The binder covers a stretch of β-sheet on the ribonuclease P protein component from Marinilabiliaceae, where exposed hydrophobic side chains are bordered by a basic loop and lysine-bearing helices. It is a 70-residue minibinder that lays its first and third helices across this surface.

Target sequence: MHQSGFTFGKSEKLCRRKIIDQLFGKGNSFLAFPLKVQFLFTELPEDVPAQVMFSVSKRRFKRAVKRNLLKRRMREAFRLNKHQLHECAQSKSLQMAIAFIYIGDSILDYHTIEKGMKKALIKLTDEMKKNDTIQSRD

Starting binder sequence: QSAFEKFFEENEEDLQEVLNHLEKHGLEEAIKYFKKFRKRIPNISEEEYEQFLEVIEDLAFLKKDLDEDQ

A model of the two together, with the target as the first chain:
């Protein structure tokens, strides 16, 4: 029996090597402290608005416990705030790959990470509006 | 709000351009561009400068880290 929580979470997880390579090769990025956000509008192998990955530097955070804590905080912040991004993407029939990369100088608390995530999601929504405006003016 | 967070917010566009240089031209060009930025803003602290250099380096090695995890 396939657990629905894992199935739902796996469809939104960015894990396909080809898409990750395209994301970092030809995607765009912006800053929303404590995050650097890499994104690419592209078709996904699942019927979801976005596939997402979370990254924390092994160079700055050598202990896996700390990296996993930060990834968990970023993931929670995304889950709680993703609804507007999802609605916008669905209304425009757009799909995107996203990487949230932690660039904070320390292990920041959830509130600070969530503030950055909210800013990131607003900027991503603005990028979707720019993409739609350019294409629709044809 | 930390001093580093304020530094990011006050210089977001310039710091984004440093990272654009990293993505398009690689680590050496990003560092060169960031050094030019520092000359334009002479009151940047040594700590803030070094901390963002670490961000640049972390991002330069990000792809290697992803390949090792794959």
């Amino acid at each position: 029996m396939h657990q629905s929580g894992f199935t739902f979470g796996k469809s939104e997880k960015l894990c396909r090597r080809k898409i990750i390579d395209q994301l970092f090769g030809k995607g765009n990025s912006f800053l929303a402290f404590p995050l650097k956000v890499q994104f690419l509008f592209t078709e996904l192998p699942e019927d979801v608005p976005a596939q997402v990955m979370f990254s924390v530097s092994k160079r700055r955070f050598k202990r896996a416990v700390k990296r996993n804590l930060l990834k968990r905080r970023m993931r929670e912040a995304f889950r709680l705030n993703k609804h507007q991004l999802h609605e916008c993407a669905q209304s425009k029939s757009l799909q995107m790959a996203i990487a949230f990369i932690y660039i904070g100088d320390s292990i920041l608390d959830y509130h600070t990470i969530e503030k950055g995530m909210k800013k990131a999601l607003i900027k991503l929504t603005d990028e979707m509006k720019k993409n739609d405006t350019i294409q629709s003016r044809d | 709000q930390s001093a580093f967070e304020k530094f990011f917010e006050e210089n977001e566009e310039d710091l984004q351009e440093v990272l654009n240089h990293l993505e398009k031209h690689g680590l050496e060009e990003a560092i060169k561009y960031f050094k030019k930025f520092r000359k334009r803003i002479p009151n940047i602290s040594e700590e803030e400068y070094e901390q963002f250099l670490e961000v640049i380096e972390d991002l330069a090695f990000l792809k290697k880290d992803l390949d090792e995890d794959q």

Every structure and binding outcome here comes from a computational model's assessment of the interface, and none is measured. Each candidate makes one or more swaps in the current lead, the best binder so far.

## Candidate 1: H21T

With H21T, the starting design is predicted to bind far worse. The binder's His21, in helix 1, has no stable contact with the target, and the threonine variant cannot be placed with confidence. Contacts do not explain the loss, though a β-branched residue may destabilize the helix.

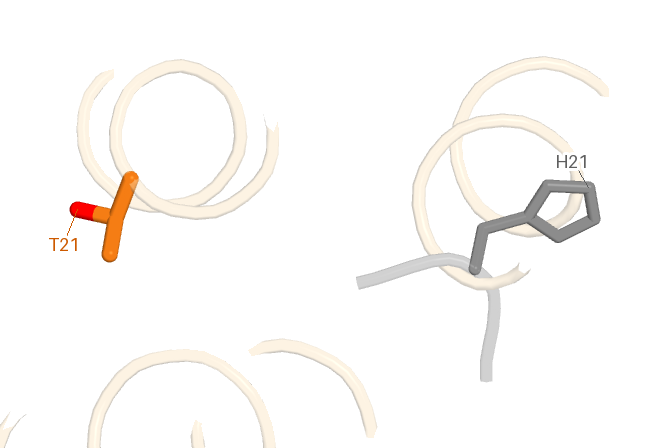
H21T is overlaid on the earlier pose, with the old side chain gray and the new one orange; target residues, blue in close-ups, are too distant to appear. Dashes in these pictures mark polar contacts in a single prediction; the text goes by what most predictions agree on, which may be fewer bonds.

## Candidate 2: F8L

F8L leaves predicted binding about the same. Phe8 in binder helix 1 rests against the target's Leu31, Phe33 and Ile103, whereas leucine reaches only Phe33. The aromatic ring seems dispensable, but the starting design remains the current lead.

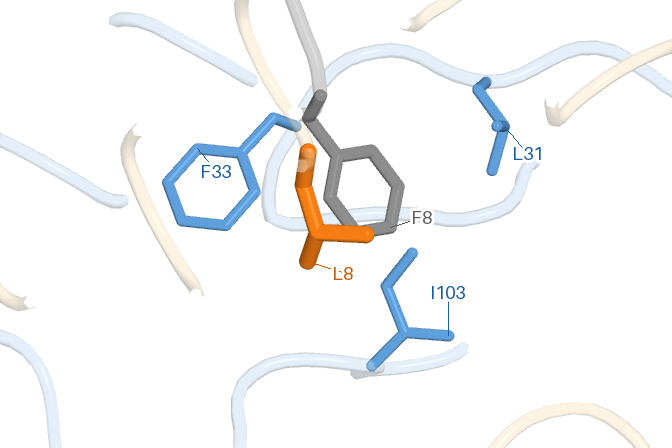
F8L is shown with target residues Leu31, Phe33 and Ile103.

## Candidate 3: F4L

The F4L candidate is predicted to bind better and becomes the current lead. Near the start of helix 1, both side chains lie against the target's Phe33 and Asp105, so leucine may simply fit the spot more comfortably. Farther away, binder Glu54 shifts its salt bridge from target Arg60 to Arg59, and binder Asp65 meets target Lys58.

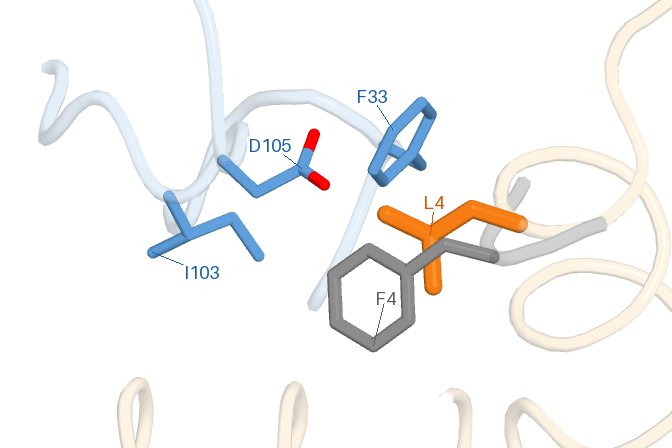
F4L is shown with target residues Phe33, Ile103 and Asp105.

## Candidate 4: N20R

N20R improves predicted binding and is carried forward. Neither asparagine nor arginine at this helix 1 position holds a contact with the target, so the interface offers no explanation. Arginine's greater preference for helices is one possible cause.

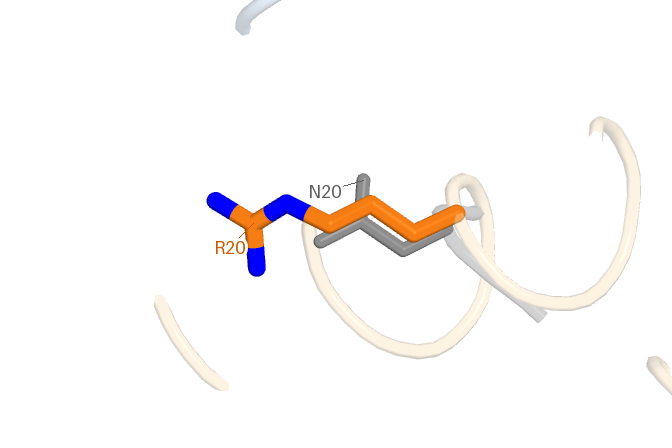
N20R is shown with no target residue near enough to draw.

## Candidate 5: Q16N

After Q16N, the binder is predicted to bind worse, and the swap is dropped. Gln16 in helix 1 lies against the target's Phe30 and Leu31 and hydrogen-bonds to the Leu31 backbone. Asparagine keeps the bond but loses the packing, and binder Glu12 loses its salt bridge to target Lys119. Despite new contacts nearby, glutamine's extra reach appears to matter.

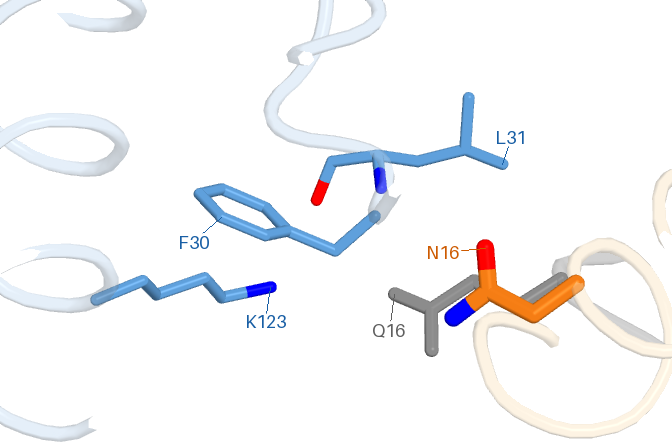
Q16N is shown with target residues Phe30, Leu31 and Lys123.

## Candidate 6: L59H

L59H makes predicted binding far worse. Leu59 in binder helix 3 nestles against the target's Lys36 and Ile101. Histidine instead touches target Phe24 and hydrogen-bonds to Lys36, which loses its salt bridge with binder Glu23. A polar ring probably suits this hydrophobic part of the sheet poorly, and leucine stays.

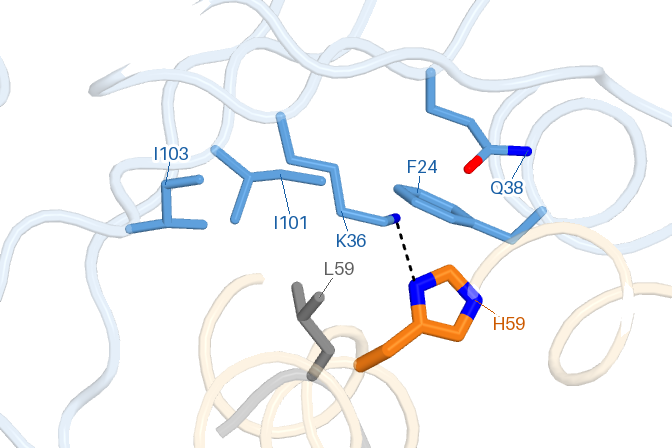
L59H is shown with target residues Phe24, Lys36, Gln38, Ile101 and Ile103.

## Candidate 7: F61L

The F61L candidate is predicted to bind about as well as the current lead and is not adopted. Phe61 in helix 3 only grazes the target's Arg59, while leucine sits against it. That arginine gains a salt bridge to binder Asp65 but loses those to Glu54 and Glu57, so the changes may cancel.

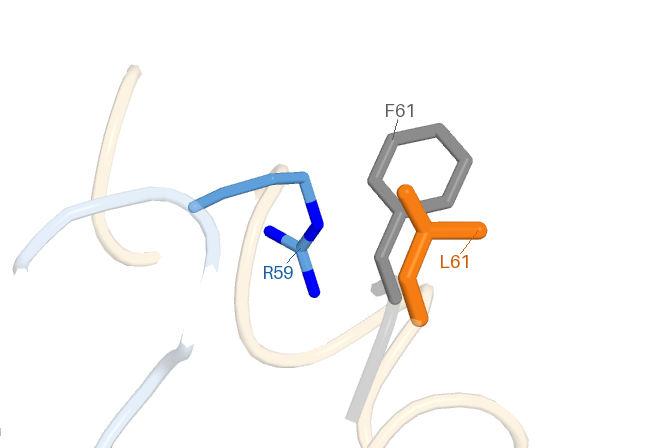
F61L is shown with target residue Arg59.

## Candidate 8: E54N

E54N makes no appreciable difference to predicted binding and is set aside. The salt bridge from Glu54 in helix 3 to the target's Arg59 gives way to glancing contact with Arg59 and Arg60. Other acidic binder residues face this loop and may make the bridge redundant.

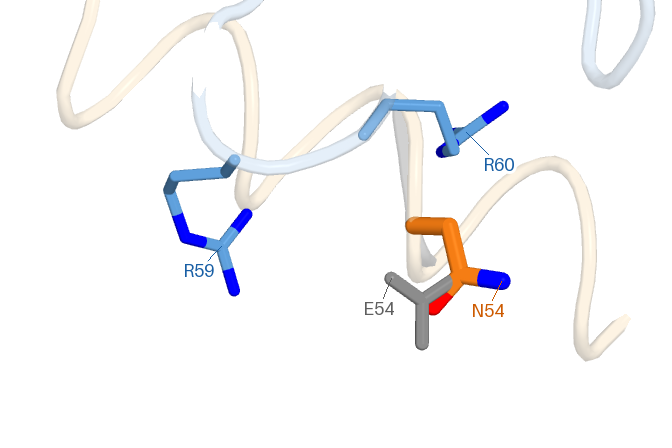
E54N is shown with target residues Arg59 and Arg60.

## Candidate 9: E9K

With E9K, the design is predicted to bind far worse, so glutamate stays. Glu9 in helix 1 only brushes the target's Lys115 and Lys119, but lysine puts a positive charge close to Lys115. Repulsion is the likely cause, suggesting that charge matters even where direct contact is slight.

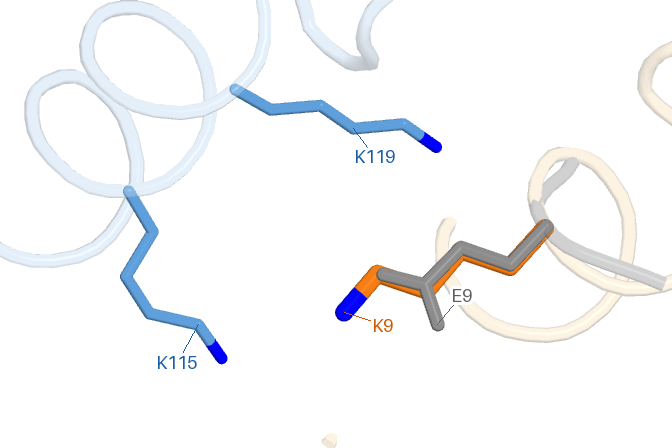
E9K is shown with target residues Lys115 and Lys119.

## Candidate 10: F8V and L66Q

Together, F8V and L66Q leave predicted binding essentially unchanged, and neither is kept. In helix 1, valine retains contact with the target's Phe33 but misses Ile103. In helix 3, glutamine gives up leucine's contact with target Phe24. These losses seem tolerable, although the separate effects of the swaps are unknown.

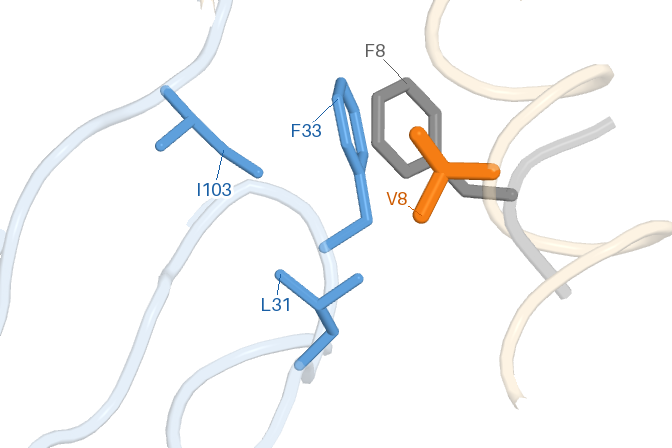
F8V is shown with target residues Leu31, Phe33 and Ile103.

## Candidate 11: F8I and E23S

The candidate pairing F8I with E23S is predicted to bind better, and both swaps enter the current lead. In helix 1, Ile8 touches the target's Leu31 and Phe33, where phenylalanine had touched Phe33 and Ile103. Binder Leu59 now reaches that Ile103. Binder Ser23 gives up glutamate's hydrogen bond to target Ser29 and its salt bridge to Lys36. Rearranged hydrophobic packing could explain the gain, but neither swap can be credited alone.

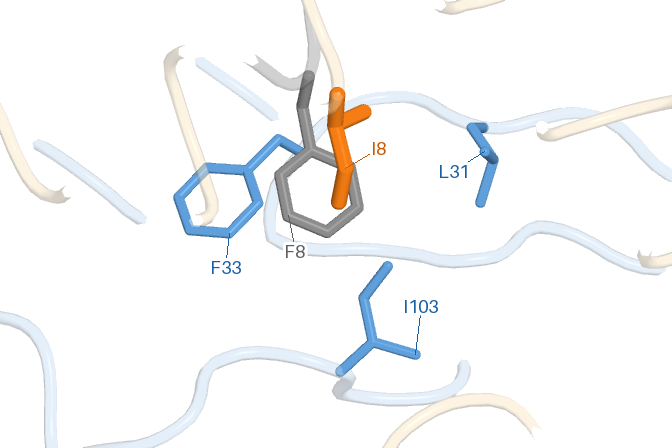
F8I is shown with target residues Leu31, Phe33 and Ile103.

## Candidate 12: F61Y

Predicted binding holds level with F61Y, and the current lead stands. Like phenylalanine, tyrosine at this helix 3 position only skims the target's Arg59. Its added hydroxyl appears to find no useful partner.

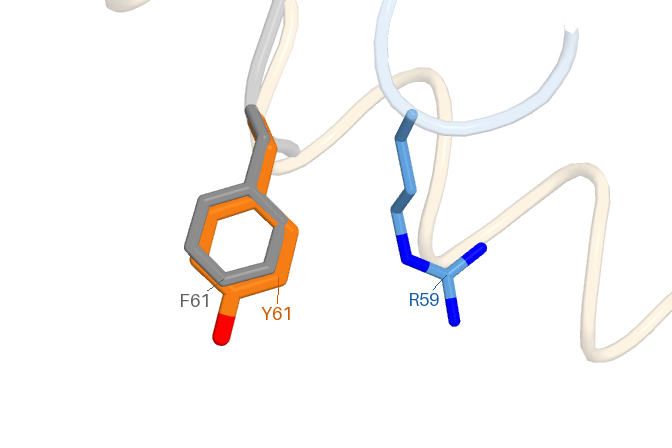
F61Y is shown with target residue Arg59.

## Candidate 13: L4I

L4I yields a design predicted to bind worse, and leucine is retained. Isoleucine keeps the helix 1 contact with the target's Phe33 but loses Asp105. At the other end of the interface, binder Lys63 loses its salt bridge to target Asp21, and binder Leu66 leaves target Met53. Since the two side chains are isomers, shape probably matters more here than size.

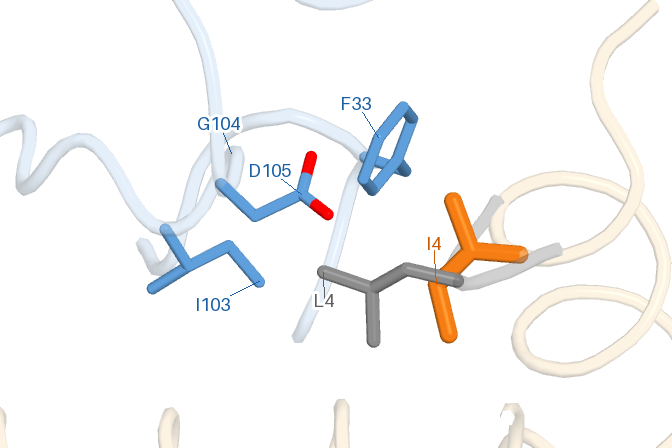
L4I is shown with target residues Phe33, Ile103, Gly104 and Asp105.

## Candidate 14: E5W and E57D

Combining E5W and E57D makes predicted binding far worse, and both are discarded. Tryptophan in helix 1 keeps glutamate's contact with the target's Phe33 and adds Thr112. Aspartate in helix 3 still forms a salt bridge with target Arg59, but binder Glu54 and Asp58 lose theirs to that residue. The cause could be this thinner charge network, the replacement of an acid by a bulky ring near target Lys115, or both.

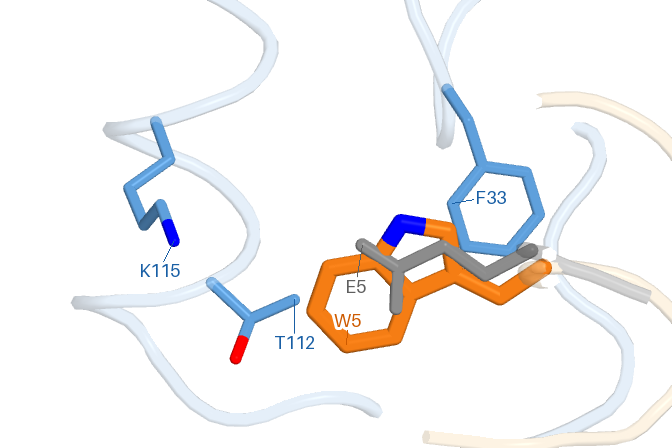
E5W is shown with target residues Phe33, Thr112 and Lys115.

## Candidate 15: L62I

With L62I, the binder is predicted to bind better, giving a new current lead. Isoleucine in helix 3 preserves leucine's contacts with the target's Phe24 and Ile101 and adds Ser57. Binder Leu59 also gains packing against target Ile101, and binder Lys63 against target Asp21 and Phe24. The altered branching may seat this part of the helix more snugly.

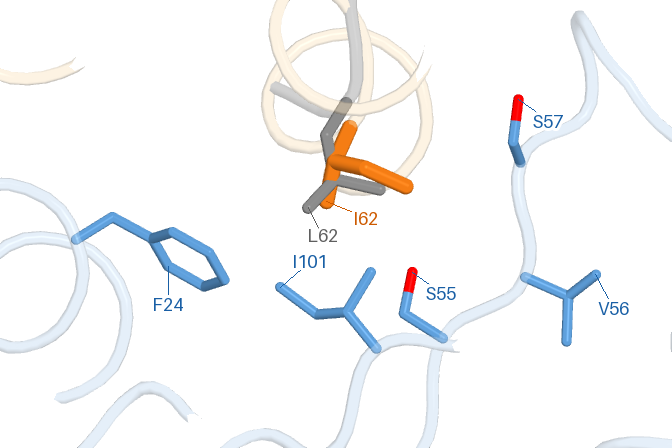
L62I is shown with target residues Phe24, Ser55, Val56, Ser57 and Ile101.

## Candidate 16: L19V and D58N

The L19V and D58N pair is predicted to bind much like the current lead and is not carried forward. Valine in helix 1 maintains contact with the target's Leu31 and Lys36. Asparagine in helix 3 still touches target Ser57, but trades salt bridges to Arg59 and Arg60 for a hydrogen bond to Arg59. Neighboring binder acids may cushion the lost charge.

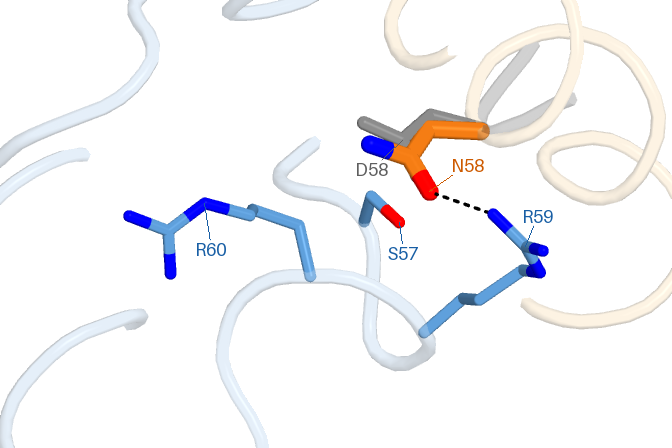
D58N is shown with target residues Ser57, Arg59 and Arg60.

## Candidate 17: F61E

The F61E candidate is predicted to bind worse, so phenylalanine stays. Where the ring in helix 3 hardly meets the target's Arg59, glutamate hydrogen-bonds to target Ser57 and to the backbone of Lys58 and Arg59. Meanwhile, binder Ile62 loses target Phe24 and Ile101 and picks up Ser55. The new polar bonds may draw the helix away from more valuable hydrophobic packing.

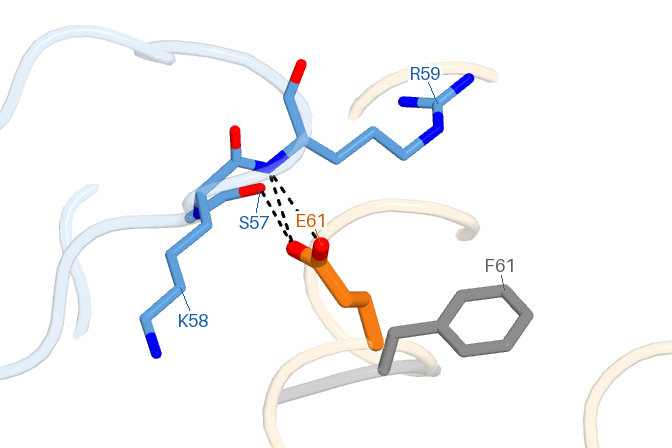
F61E is shown with target residues Ser57, Lys58 and Arg59.

## The resulting design

Candidate 15 is the best overall. It carries F4L, F8I, N20R, E23S and L62I, and is predicted to bind far better than the starting design, with a confidently modelled interface.

Final binder sequence: QSALEKFIEENEEDLQEVLRHLSKHGLEEAIKYFKKFRKRIPNISEEEYEQFLEVIEDLAFIKKDLDEDQ

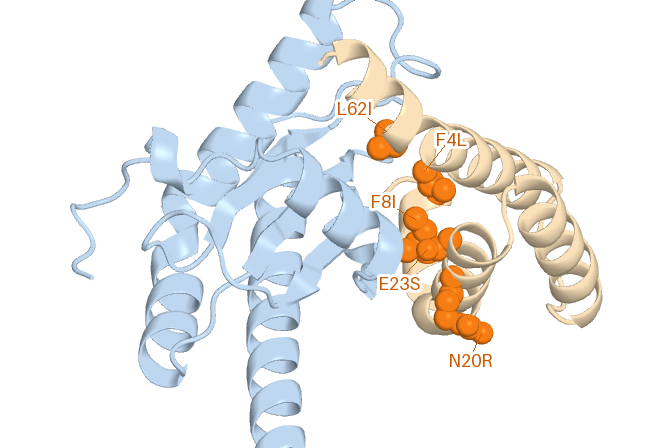
The final complex is shown with the target pale blue, the binder pale orange and the side chains that differ from the start as orange spheres.

## What this target wants

The predictions favor well-fitted aliphatic side chains over the target's sheet. In binder helix 1, Leu4, Ile8 and Leu19 cover target Phe33 and Leu31, while Gln16 combines packing with a backbone hydrogen bond. In binder helix 3, Val55, Leu59 and Ile62 cover target Ile103, Ile101 and Phe24. Shape preferences are local: leucine is favored over isoleucine at position 4, the reverse holds at 62, and position 8 accepts several hydrophobic residues. Arg20 is also favored, without any steady target contact.

Around this core, the modelled interface pairs acids with the target's basic rim. Binder Glu12 meets target Lys119 and Lys123, and the acids of helix 3 face target Lys58, Arg59 and Arg60, where losing a single charge can be tolerated.

The predictions argue against lysine at binder position 9, histidine at 59, asparagine at 16, threonine at 21, and E5W combined with E57D. They also disfavor new hydrogen bonds that come at the expense of hydrophobic packing, as with glutamate at 61.